# Nanobody mutations at the interface with a DUF4325 domain

The target is a DUF4325 domain-containing protein from Xanthomonadaceae.

Target sequence: MHSGEEFREDVARALLQQYEHVVFDLSGAAGYSSGFLDEAFGGLVRYYKIEELRQRIEIVAEDDPGAVETAWARIKDADKEARH

Starting nanobody (numbered sequentially, not by an antibody scheme): EVQLVESGGGLVQAGGSLRLSCAASGRTSSVDRMGWFRQAPGKERTFVARIELSDGSTYYADSVKGRFTISRDNAKNTVYLQMNSLKPEDTAIYYCAAYEEVRGVYVLNYWGQGTQVTVSS

Folding the sequences together gives this model.
Amino acid sequence: MHSGEEFREDVARALLQQYEHVVFDLSGAAGYSSGFLDEAFGGLVRYYKIEELRQRIEIVAEDDPGAVETAWARIKDADKEARH
Amino acid sequence: EVQLVESGGGLVQAGGSLRLSCAASGRTSSVDRMGWFRQAPGKERTFVARIELSDGSTYYADSVKGRFTISRDNAKNTVYLQMNSLKPEDTAIYYCAAYEEVRGVYVLNYWGQGTQVTVSS
């Protein structure tokens, strides 16, 4: 079982600490819940500014472009909440 | 282990066209995707285009969609960036990059030294 928080902490953060640019290819999965996307990608604003994330990550899903839109919406919403 | 050499940069008038090439050599069997980034003076490097070497699928930054085309020649381990309808804001150093898969995601592990593109008005 891969929770969004587990993915963020064990995979996404580790790769962003080591590489300048990371592509998250969500293609081929059965679907991603909004909770997974919120934890996996929205949670990245705890560590990175949204401007940095726009330059350093890409999110692609050939078979689910709605997942890409949702992931970026979660990042934007989390960034707004963090700016208080 | 992978060397990337860009060519084709230069000075071009606005509205003109230019074609960049990036030849890969070395242990290229581990490279799954190749792409282009650019860096304008005083700015951070930004994504331009990427191509999947297996099936030719492409992705573009919004600022270049419809004007730039990335393509490949797998027999030569070379990718190309055809740049049409060039604008002064396209002025930048263009870098070729190669992606490898690490822990289920794709990361940029190799970069070329860059080629200058200057678009005059």
């Amino acid at each position: 079982m891969h929770s969004g928080e587990e993915f963020r902490e064990d995979v996404a953060r580790a790769l962003l600490q080591q590489y300048e640019h990371v592509v998250f290819d969500l293609s081929g999965a059965a679907g991603y819940s909004s909770g997974f996307l919120d934890e996996a990608f929205g949670g990245l604003v705890r560590y990175y500014k949204i401007e940095e994330l726009r330059q350093r990550i890409e999110i692609v899903a050939e078979d689910d472009p709605g997942a890409v839109e949702t992931a970026w919406a979660r990042i934007k919403d989390a960034d707004k909440e963090a700016r208080h | 282990e992978v060397q990337l050499v860009e060519s084709g940069g230069g000075l071009v008038q606005a509205g003109g066209s230019l074609r960049l090439s990036c030849a890969a050599s070395g242990r290229t069997s581990s490279v799954d995707r190749m792409g282009w980034f650019r860096q304008a003076p005083g700015k951070e490097r930004t994504f331009v285009a990427r191509i999947e070497l297996s099936d030719g699928s492409t992705y573009y930054a919004d600022s270049v969609k419809g004007r730039f085309t990335i393509s490949r020649d797998n027999a030569k381990n070379t990718v190309y960036l055809q740049m049409n309808s060039l604008k002064p804001e396209d002025t930048a150093i263009y870098y070729c990059a190669a992606y490898e898969e690490v822990r289920g995601v794709y990361v940029l592990n190799y970069w070329g030294q860059g080629t200058q593109v200057t678009v005059s008005s």

All structures and binding effects here are predictions from computer-modelled interfaces, not measurements.

## CDR3 along the target's helix and strand

The first mutant combines V102I and Y106R. In the starting design, our baseline, V102 rests against the target's L15 and Y19, while Y106 forms a backbone-to-backbone hydrogen bond with the target's V23. When both mutations are introduced, predicted binding is weakened. No reliable pose emerges, so the cause is uncertain. Arginine keeps the backbone groups, but may be a poor substitute for the ring.

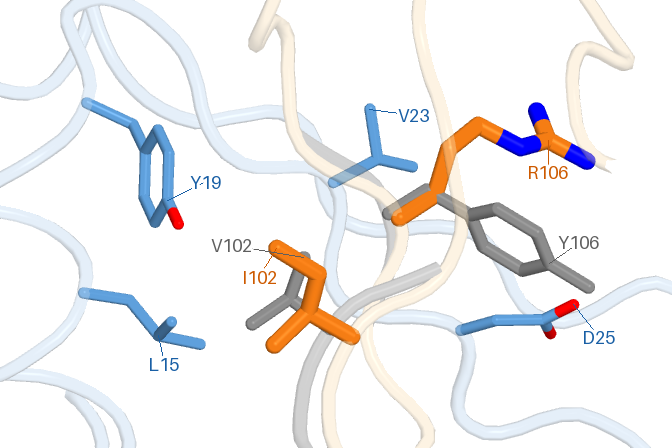
Y106R and V102I near target L15, Y19, V23 and D25, with old side chains in gray, new ones in orange and target residues in blue. Each close-up shows one of several predicted models, with close polar atoms joined by dashes; some don't hold up in repeat predictions, and the text doesn't count them.

Next come V102D and R103F. V102 touches the target's L15 and Y19, and R103 hydrogen-bonds to the backbone of target D10. With these introduced, computed affinity falls sharply. The placement is uncertain, but aspartate would put a charge against a greasy patch, and phenylalanine's side chain cannot donate a hydrogen bond.

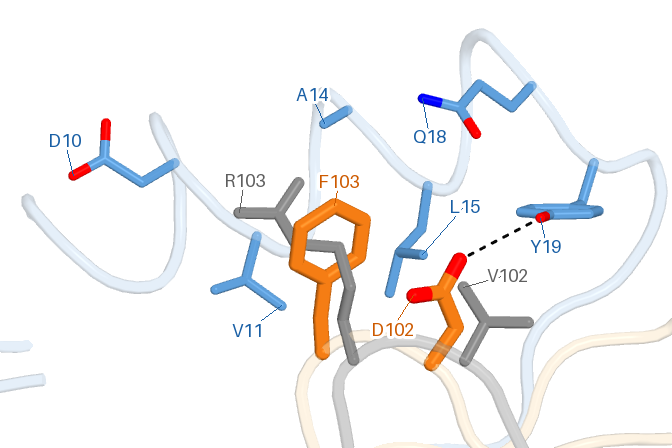
R103F and V102D near target D10, V11, A14, L15, Q18 and Y19.

Y99L and N109I replace a ring lying against target V23 and an amide that only grazes target Y19. This mutant is expected to bind more weakly than the baseline. It has no dependable pose, though leucine may cover V23 less well than tyrosine does.

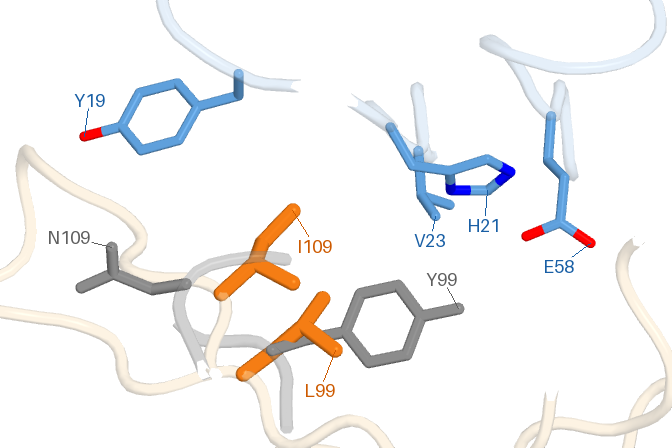
N109I and Y99L, overlaid on the baseline pose, near target Y19, H21, V23 and E58.

V102I returns, now with Y106V, again changing the contact with target L15 and Y19 and the residue paired with target V23. Predicted affinity goes down, and the docking is unresolved. Either the isoleucine or the loss of the aromatic ring could explain both this result and the first.

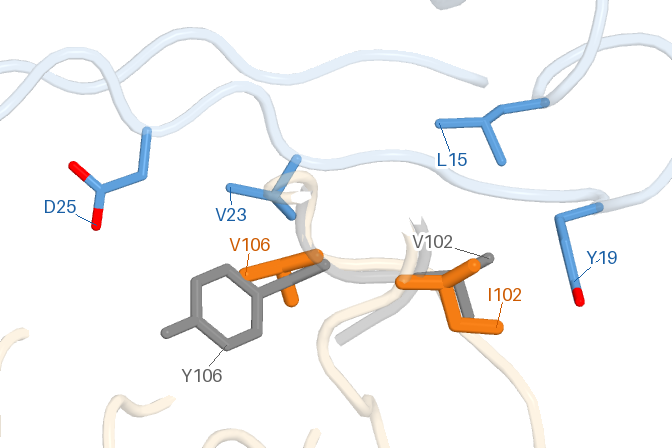
Y106V and V102I near target L15, Y19, V23 and D25.

Now take V105A and N109R. V105 nestles among the target's L15, V22 and F24, while N109 is at the fringe of target Y19. When the pair is introduced, modelled binding improves, and this becomes the baseline. A105 touches only F24, R109 hydrogen-bonds to Y19, and the binder's Y99 gains a hydrogen bond to target H21, although some packing elsewhere is lost. The longer arginine may anchor the loop, or alanine may let it settle more comfortably.

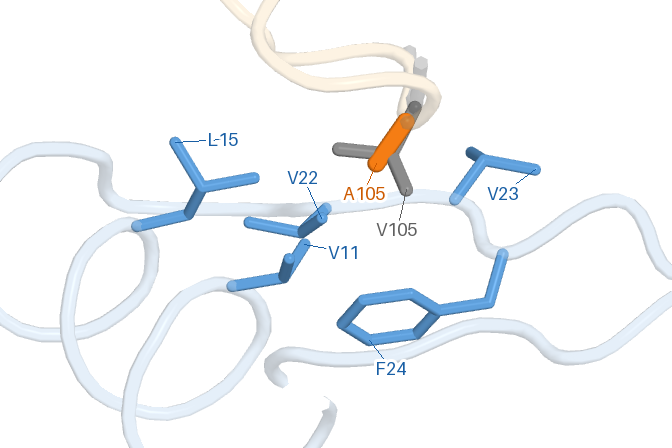
V105A near target V11, L15, V22, V23 and F24.

E101R and A105V change a residue with no lasting target contact and the alanine against target F24. With both introduced, predicted affinity falls. R101 finds no steady partner, while V105 reaches the target's V11, L15, V22 and F24. More contact does not guarantee a better prediction: valine may crowd this spot, though the charge reversal could also be responsible.

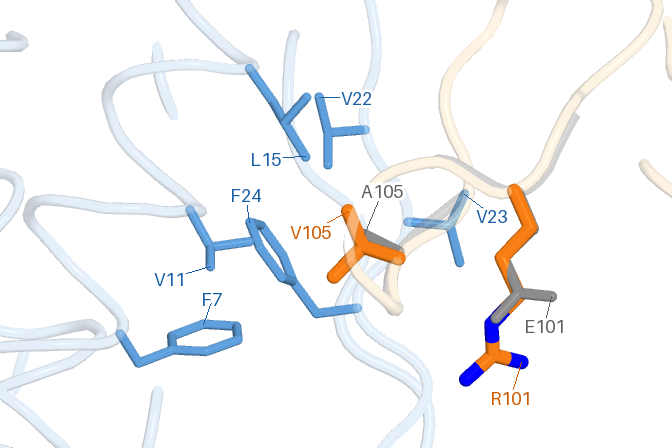
A105V and E101R near target F7, V11, L15, V22, V23 and F24.

## The end of CDR3, around target Y19 and H21

Next are V107L and L108N. V107 sits against the target's L15, Y19 and V22, and L108 both leans on target H21 and pairs with its backbone. The mutant is expected to bind far more weakly than the baseline. Without a trustworthy pose, one can only suggest that leucine is too long at 107, or that asparagine removes useful nonpolar cover from H21.

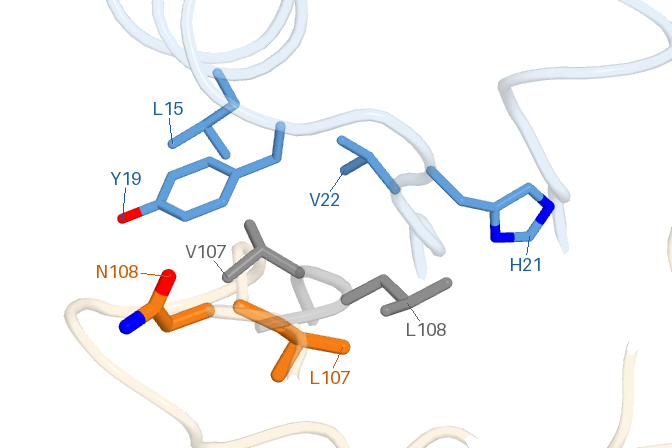
V107L and L108N, overlaid on the baseline pose, near target L15, Y19, H21 and V22.

G104N and V107P alter a glycine with no steady target contact and that same valine against target L15, Y19 and V22. Predicted affinity goes up, and both mutations join the baseline. N104 makes no stable contact either, and P107 keeps L15 and Y19 but lets go of V22. Replacing glycine and adding proline both restrict a backbone, so the loop may be better held in its bound shape.

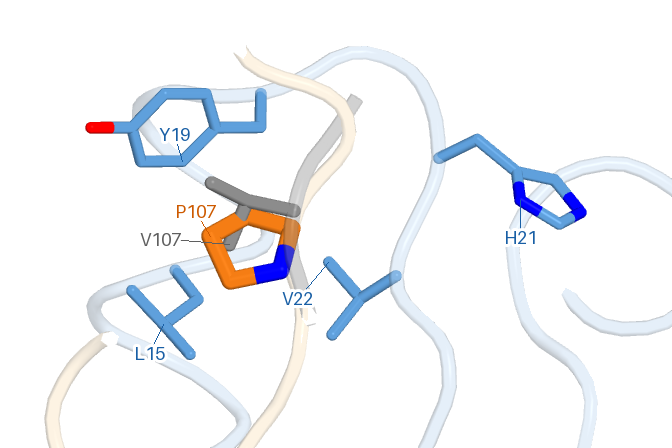
V107P near target L15, Y19, H21 and V22.

P107V and R109M change two residues that lie against target Y19, with the proline also touching target L15. When they are introduced, predicted binding is greatly weakened. V107 regains target V22 and M109 still meets Y19, so lost packing is no explanation. Proline's rigidity or arginine's charged, hydrogen-bonding tip probably matters.

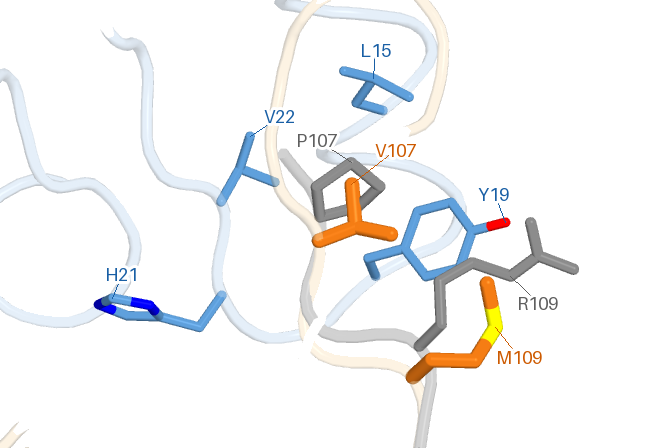
P107V and R109M near target L15, Y19, H21 and V22.

Then come Y106F and R109W. Y106 pairs with the backbone of target V23 and rests on target D25, while R109 lies along target Y19. With these introduced, computed affinity drops steeply, and the model settles on no pose. Losing arginine is a plausible cause, as in the previous mutant, but the missing hydroxyl at 106 is not ruled out.

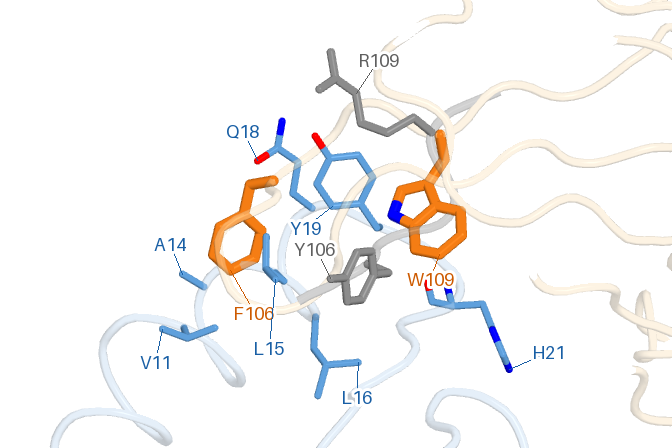
Y106F and R109W, overlaid on the baseline pose, near target V11, A14, L15, L16, Q18, Y19 and H21.

## The target's strands and their acidic residues

The next mutant carries R50H and L108I. In CDR2, R50 touches target V23 and forms a salt bridge with target E58, while L108 holds target H21 through backbone and side chain. It is expected to bind more strongly than the baseline, and takes its place. H50 keeps V23 and hydrogen-bonds to E58, and I108 keeps the H21 contacts, though Y99 loses its hydrogen bond there. Compact histidine may fit better, or β-branched isoleucine may favor the extended backbone needed for strand pairing.

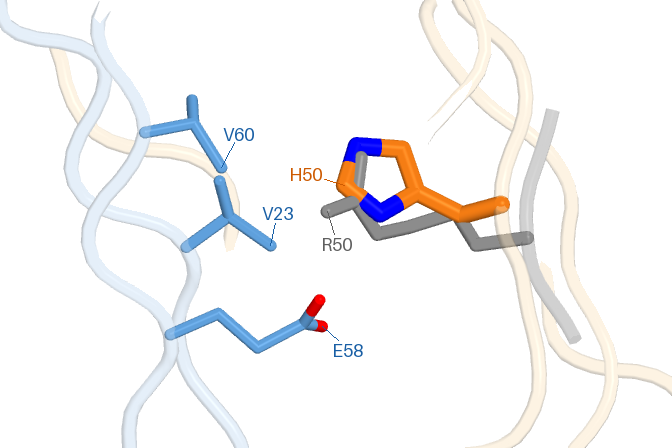
R50H near target V23, E58 and V60.

Y99R and V102A swap out the side chains covering the target's V23 and L15, respectively. Predicted affinity goes down a long way. No convincing pose results, but both mutations plausibly strip nonpolar cover from the target, one by adding charge and the other by shrinking.

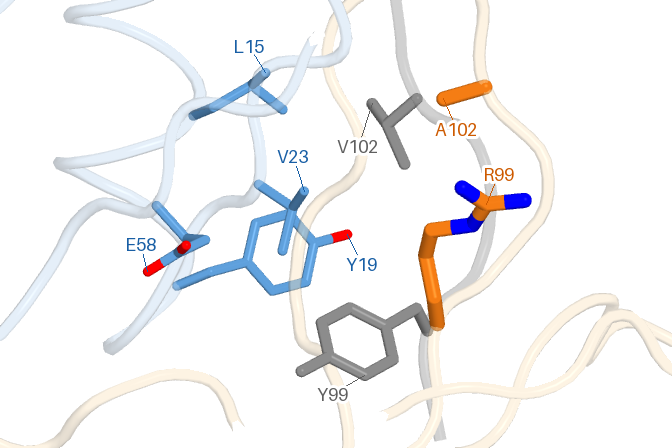
Y99R and V102A near target L15, Y19, V23 and E58.

S57Q and Y106W change a CDR2 serine hydrogen-bonded to target E62 and the tyrosine at target V23 and D25. When they are introduced, modelled binding is essentially unchanged, so the baseline stays. Q57 touches E62 without the hydrogen bond, and W106 preserves the tyrosine's contacts. Position 106 seems to accept another large aromatic ring.

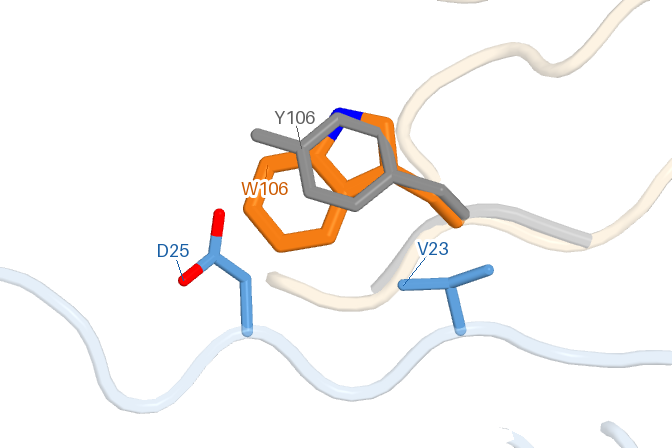
Y106W near target V23 and D25.

R33Q and V102L alter the CDR1 salt bridge to target D25 and the contact with target L15. With both introduced, predicted affinity falls sharply. Q33 has no steady partner, L102 only brushes L15, and the binder shifts, losing contacts from R103 to target D10 and from W111 to target E20. The salt bridge may hold the pose in register, though leucine's shape could also be at fault.

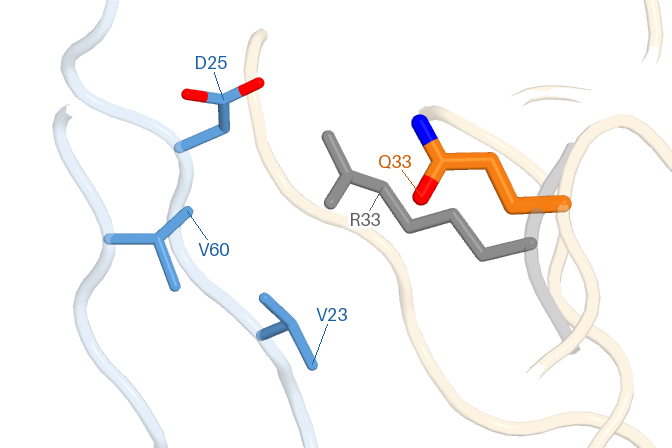
R33Q near target V23, D25 and V60.

## The helix contacts and the strand edge

V102I is now paired with R103S. V102 touches target L15, while R103 bonds to the backbone of target D10 and lies against target V11. This mutant is expected to bind on par with the baseline, which is retained. I102 reaches both L15 and Y19, the binder's P107 picks up L15, and S103 keeps only V11. Either the D10 bond is dispensable or the added packing offsets its loss. The apparent tolerance of isoleucine also points toward position 106 in the earlier V102I mutants, although their background differed.

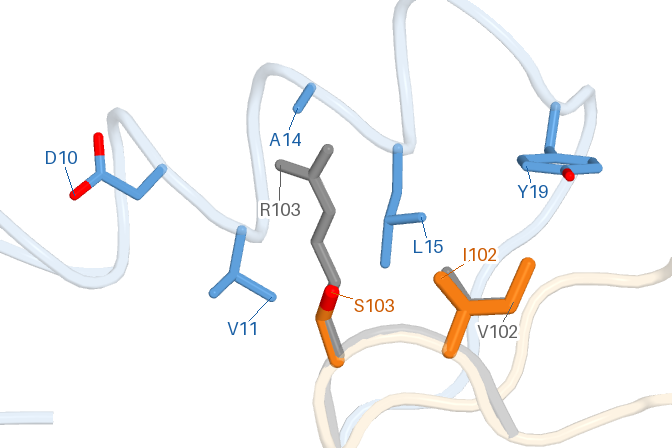
R103S and V102I near target D10, V11, A14, L15 and Y19.

E52K and I108F replace a CDR2 glutamate close to the like-charged target D25 and the isoleucine on target H21. Predicted affinity goes down markedly. K52 merely skims the target's D25 and E62, forming no salt bridge. F108 keeps the H21 contacts, but the binder's W111 loses target E20. The bulky ring may displace its neighbors, or lysine may sit poorly near the binder's own R33.

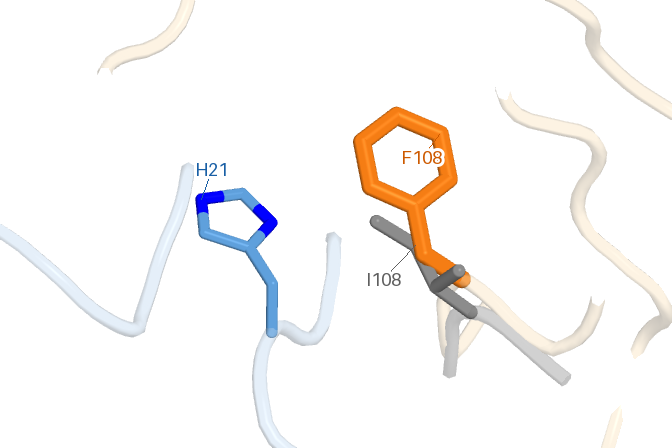
I108F near target H21.

S57Y and P107W act on the hydrogen bond to target E62 and the contact with target Y19. When they are introduced, predicted binding is severely weakened. There is no reliable pose, but both add considerable bulk, and tryptophan also gives up proline's hold on the backbone.

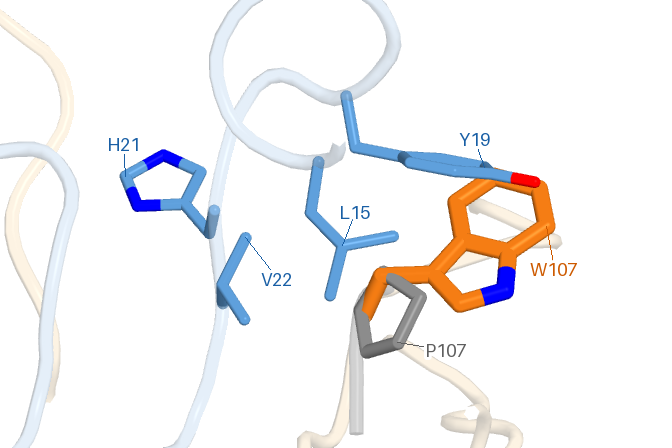
P107W, overlaid on the baseline pose, near target L15, Y19, H21 and V22.

R103G and I108L change the residue touching target D10 and V11 and the one paired with target H21. With these introduced, computed affinity falls. G103 has no steady contact, while L108 retains H21. The binder's Y99 regains its hydrogen bond to H21, and its R33 picks up target V23. Unlike serine, glycine loses V11 and may loosen the loop, though isoleucine may also simply suit 108 better.

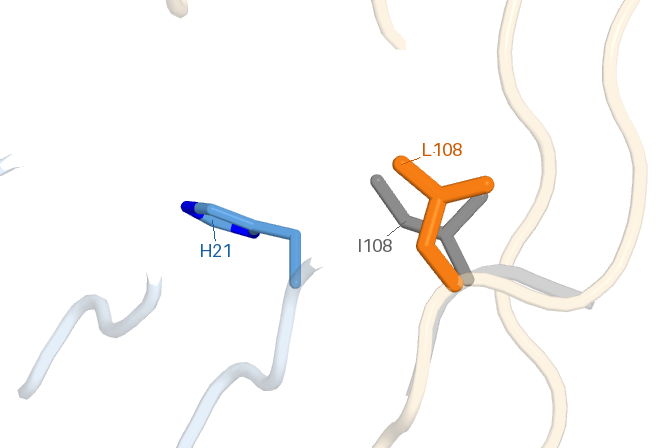
I108L near target H21.

H50Y and I108K replace the histidine meeting target V23 and E58 and the isoleucine against target H21. The mutant is expected to bind far more weakly than the baseline. Its placement is unresolved, but tyrosine may be too broad for the site, and lysine puts a charge where a nonpolar side chain lay.

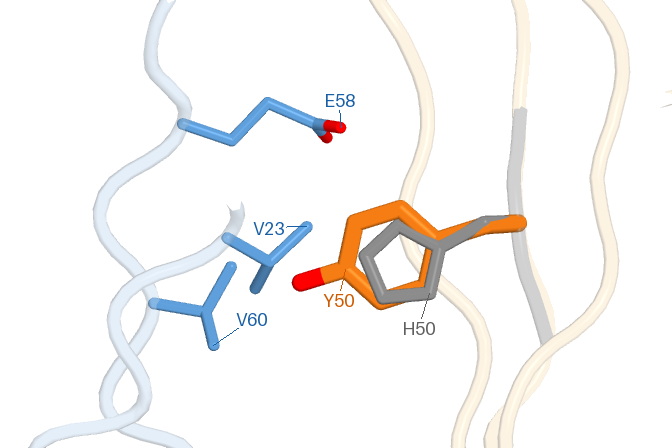
H50Y, overlaid on the baseline pose, near target V23, E58 and V60.

## The whole interface

The best design carries R50H, G104N, V105A, V107P, L108I and N109R. It is predicted to bind far better than the starting nanobody, and its interface is modelled with confidence.

Final sequence: EVQLVESGGGLVQAGGSLRLSCAASGRTSSVDRMGWFRQAPGKERTFVAHIELSDGSTYYADSVKGRFTISRDNAKNTVYLQMNSLKPEDTAIYYCAAYEEVRNAYPIRYWGQGTQVTVSS

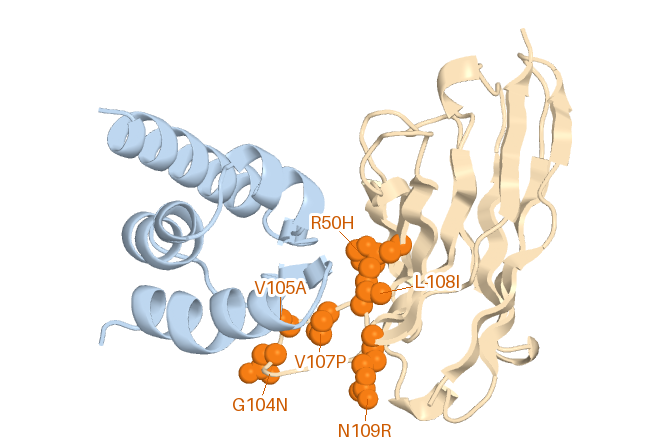
The final complex, with the target in pale blue, the binder in pale orange and side chains that differ from the start as orange spheres.

Since the mutations came in pairs, preferences at single positions are inferences. The predictions favor a CDR3 that pairs its backbone with the target's strand, binder 106 to V23 and binder 108 to H21. That goes with tyrosine or tryptophan at 106 and a branched aliphatic residue, preferably isoleucine, at 108. Against the target's L15, Y19 and F24, they favor modest side chains: valine or isoleucine at 102, alanine at 105 and proline at 107. Arginine at 109 suits target Y19, and tyrosine at 99 covers target V23.

The target's acidic residues appear to want polar partners, with binder R33 at D25, H50 at E58 and S57 at E62. The predictions argue against extra bulk at 107 and 108, charge at 99, 102 or 108, glycine at 103, and giving up R33 or R109. Adding contacts or removing a like-charge pair is no sure route to better predicted binding, which seems to depend more on a CDR3 shaped to lie along the target's strand.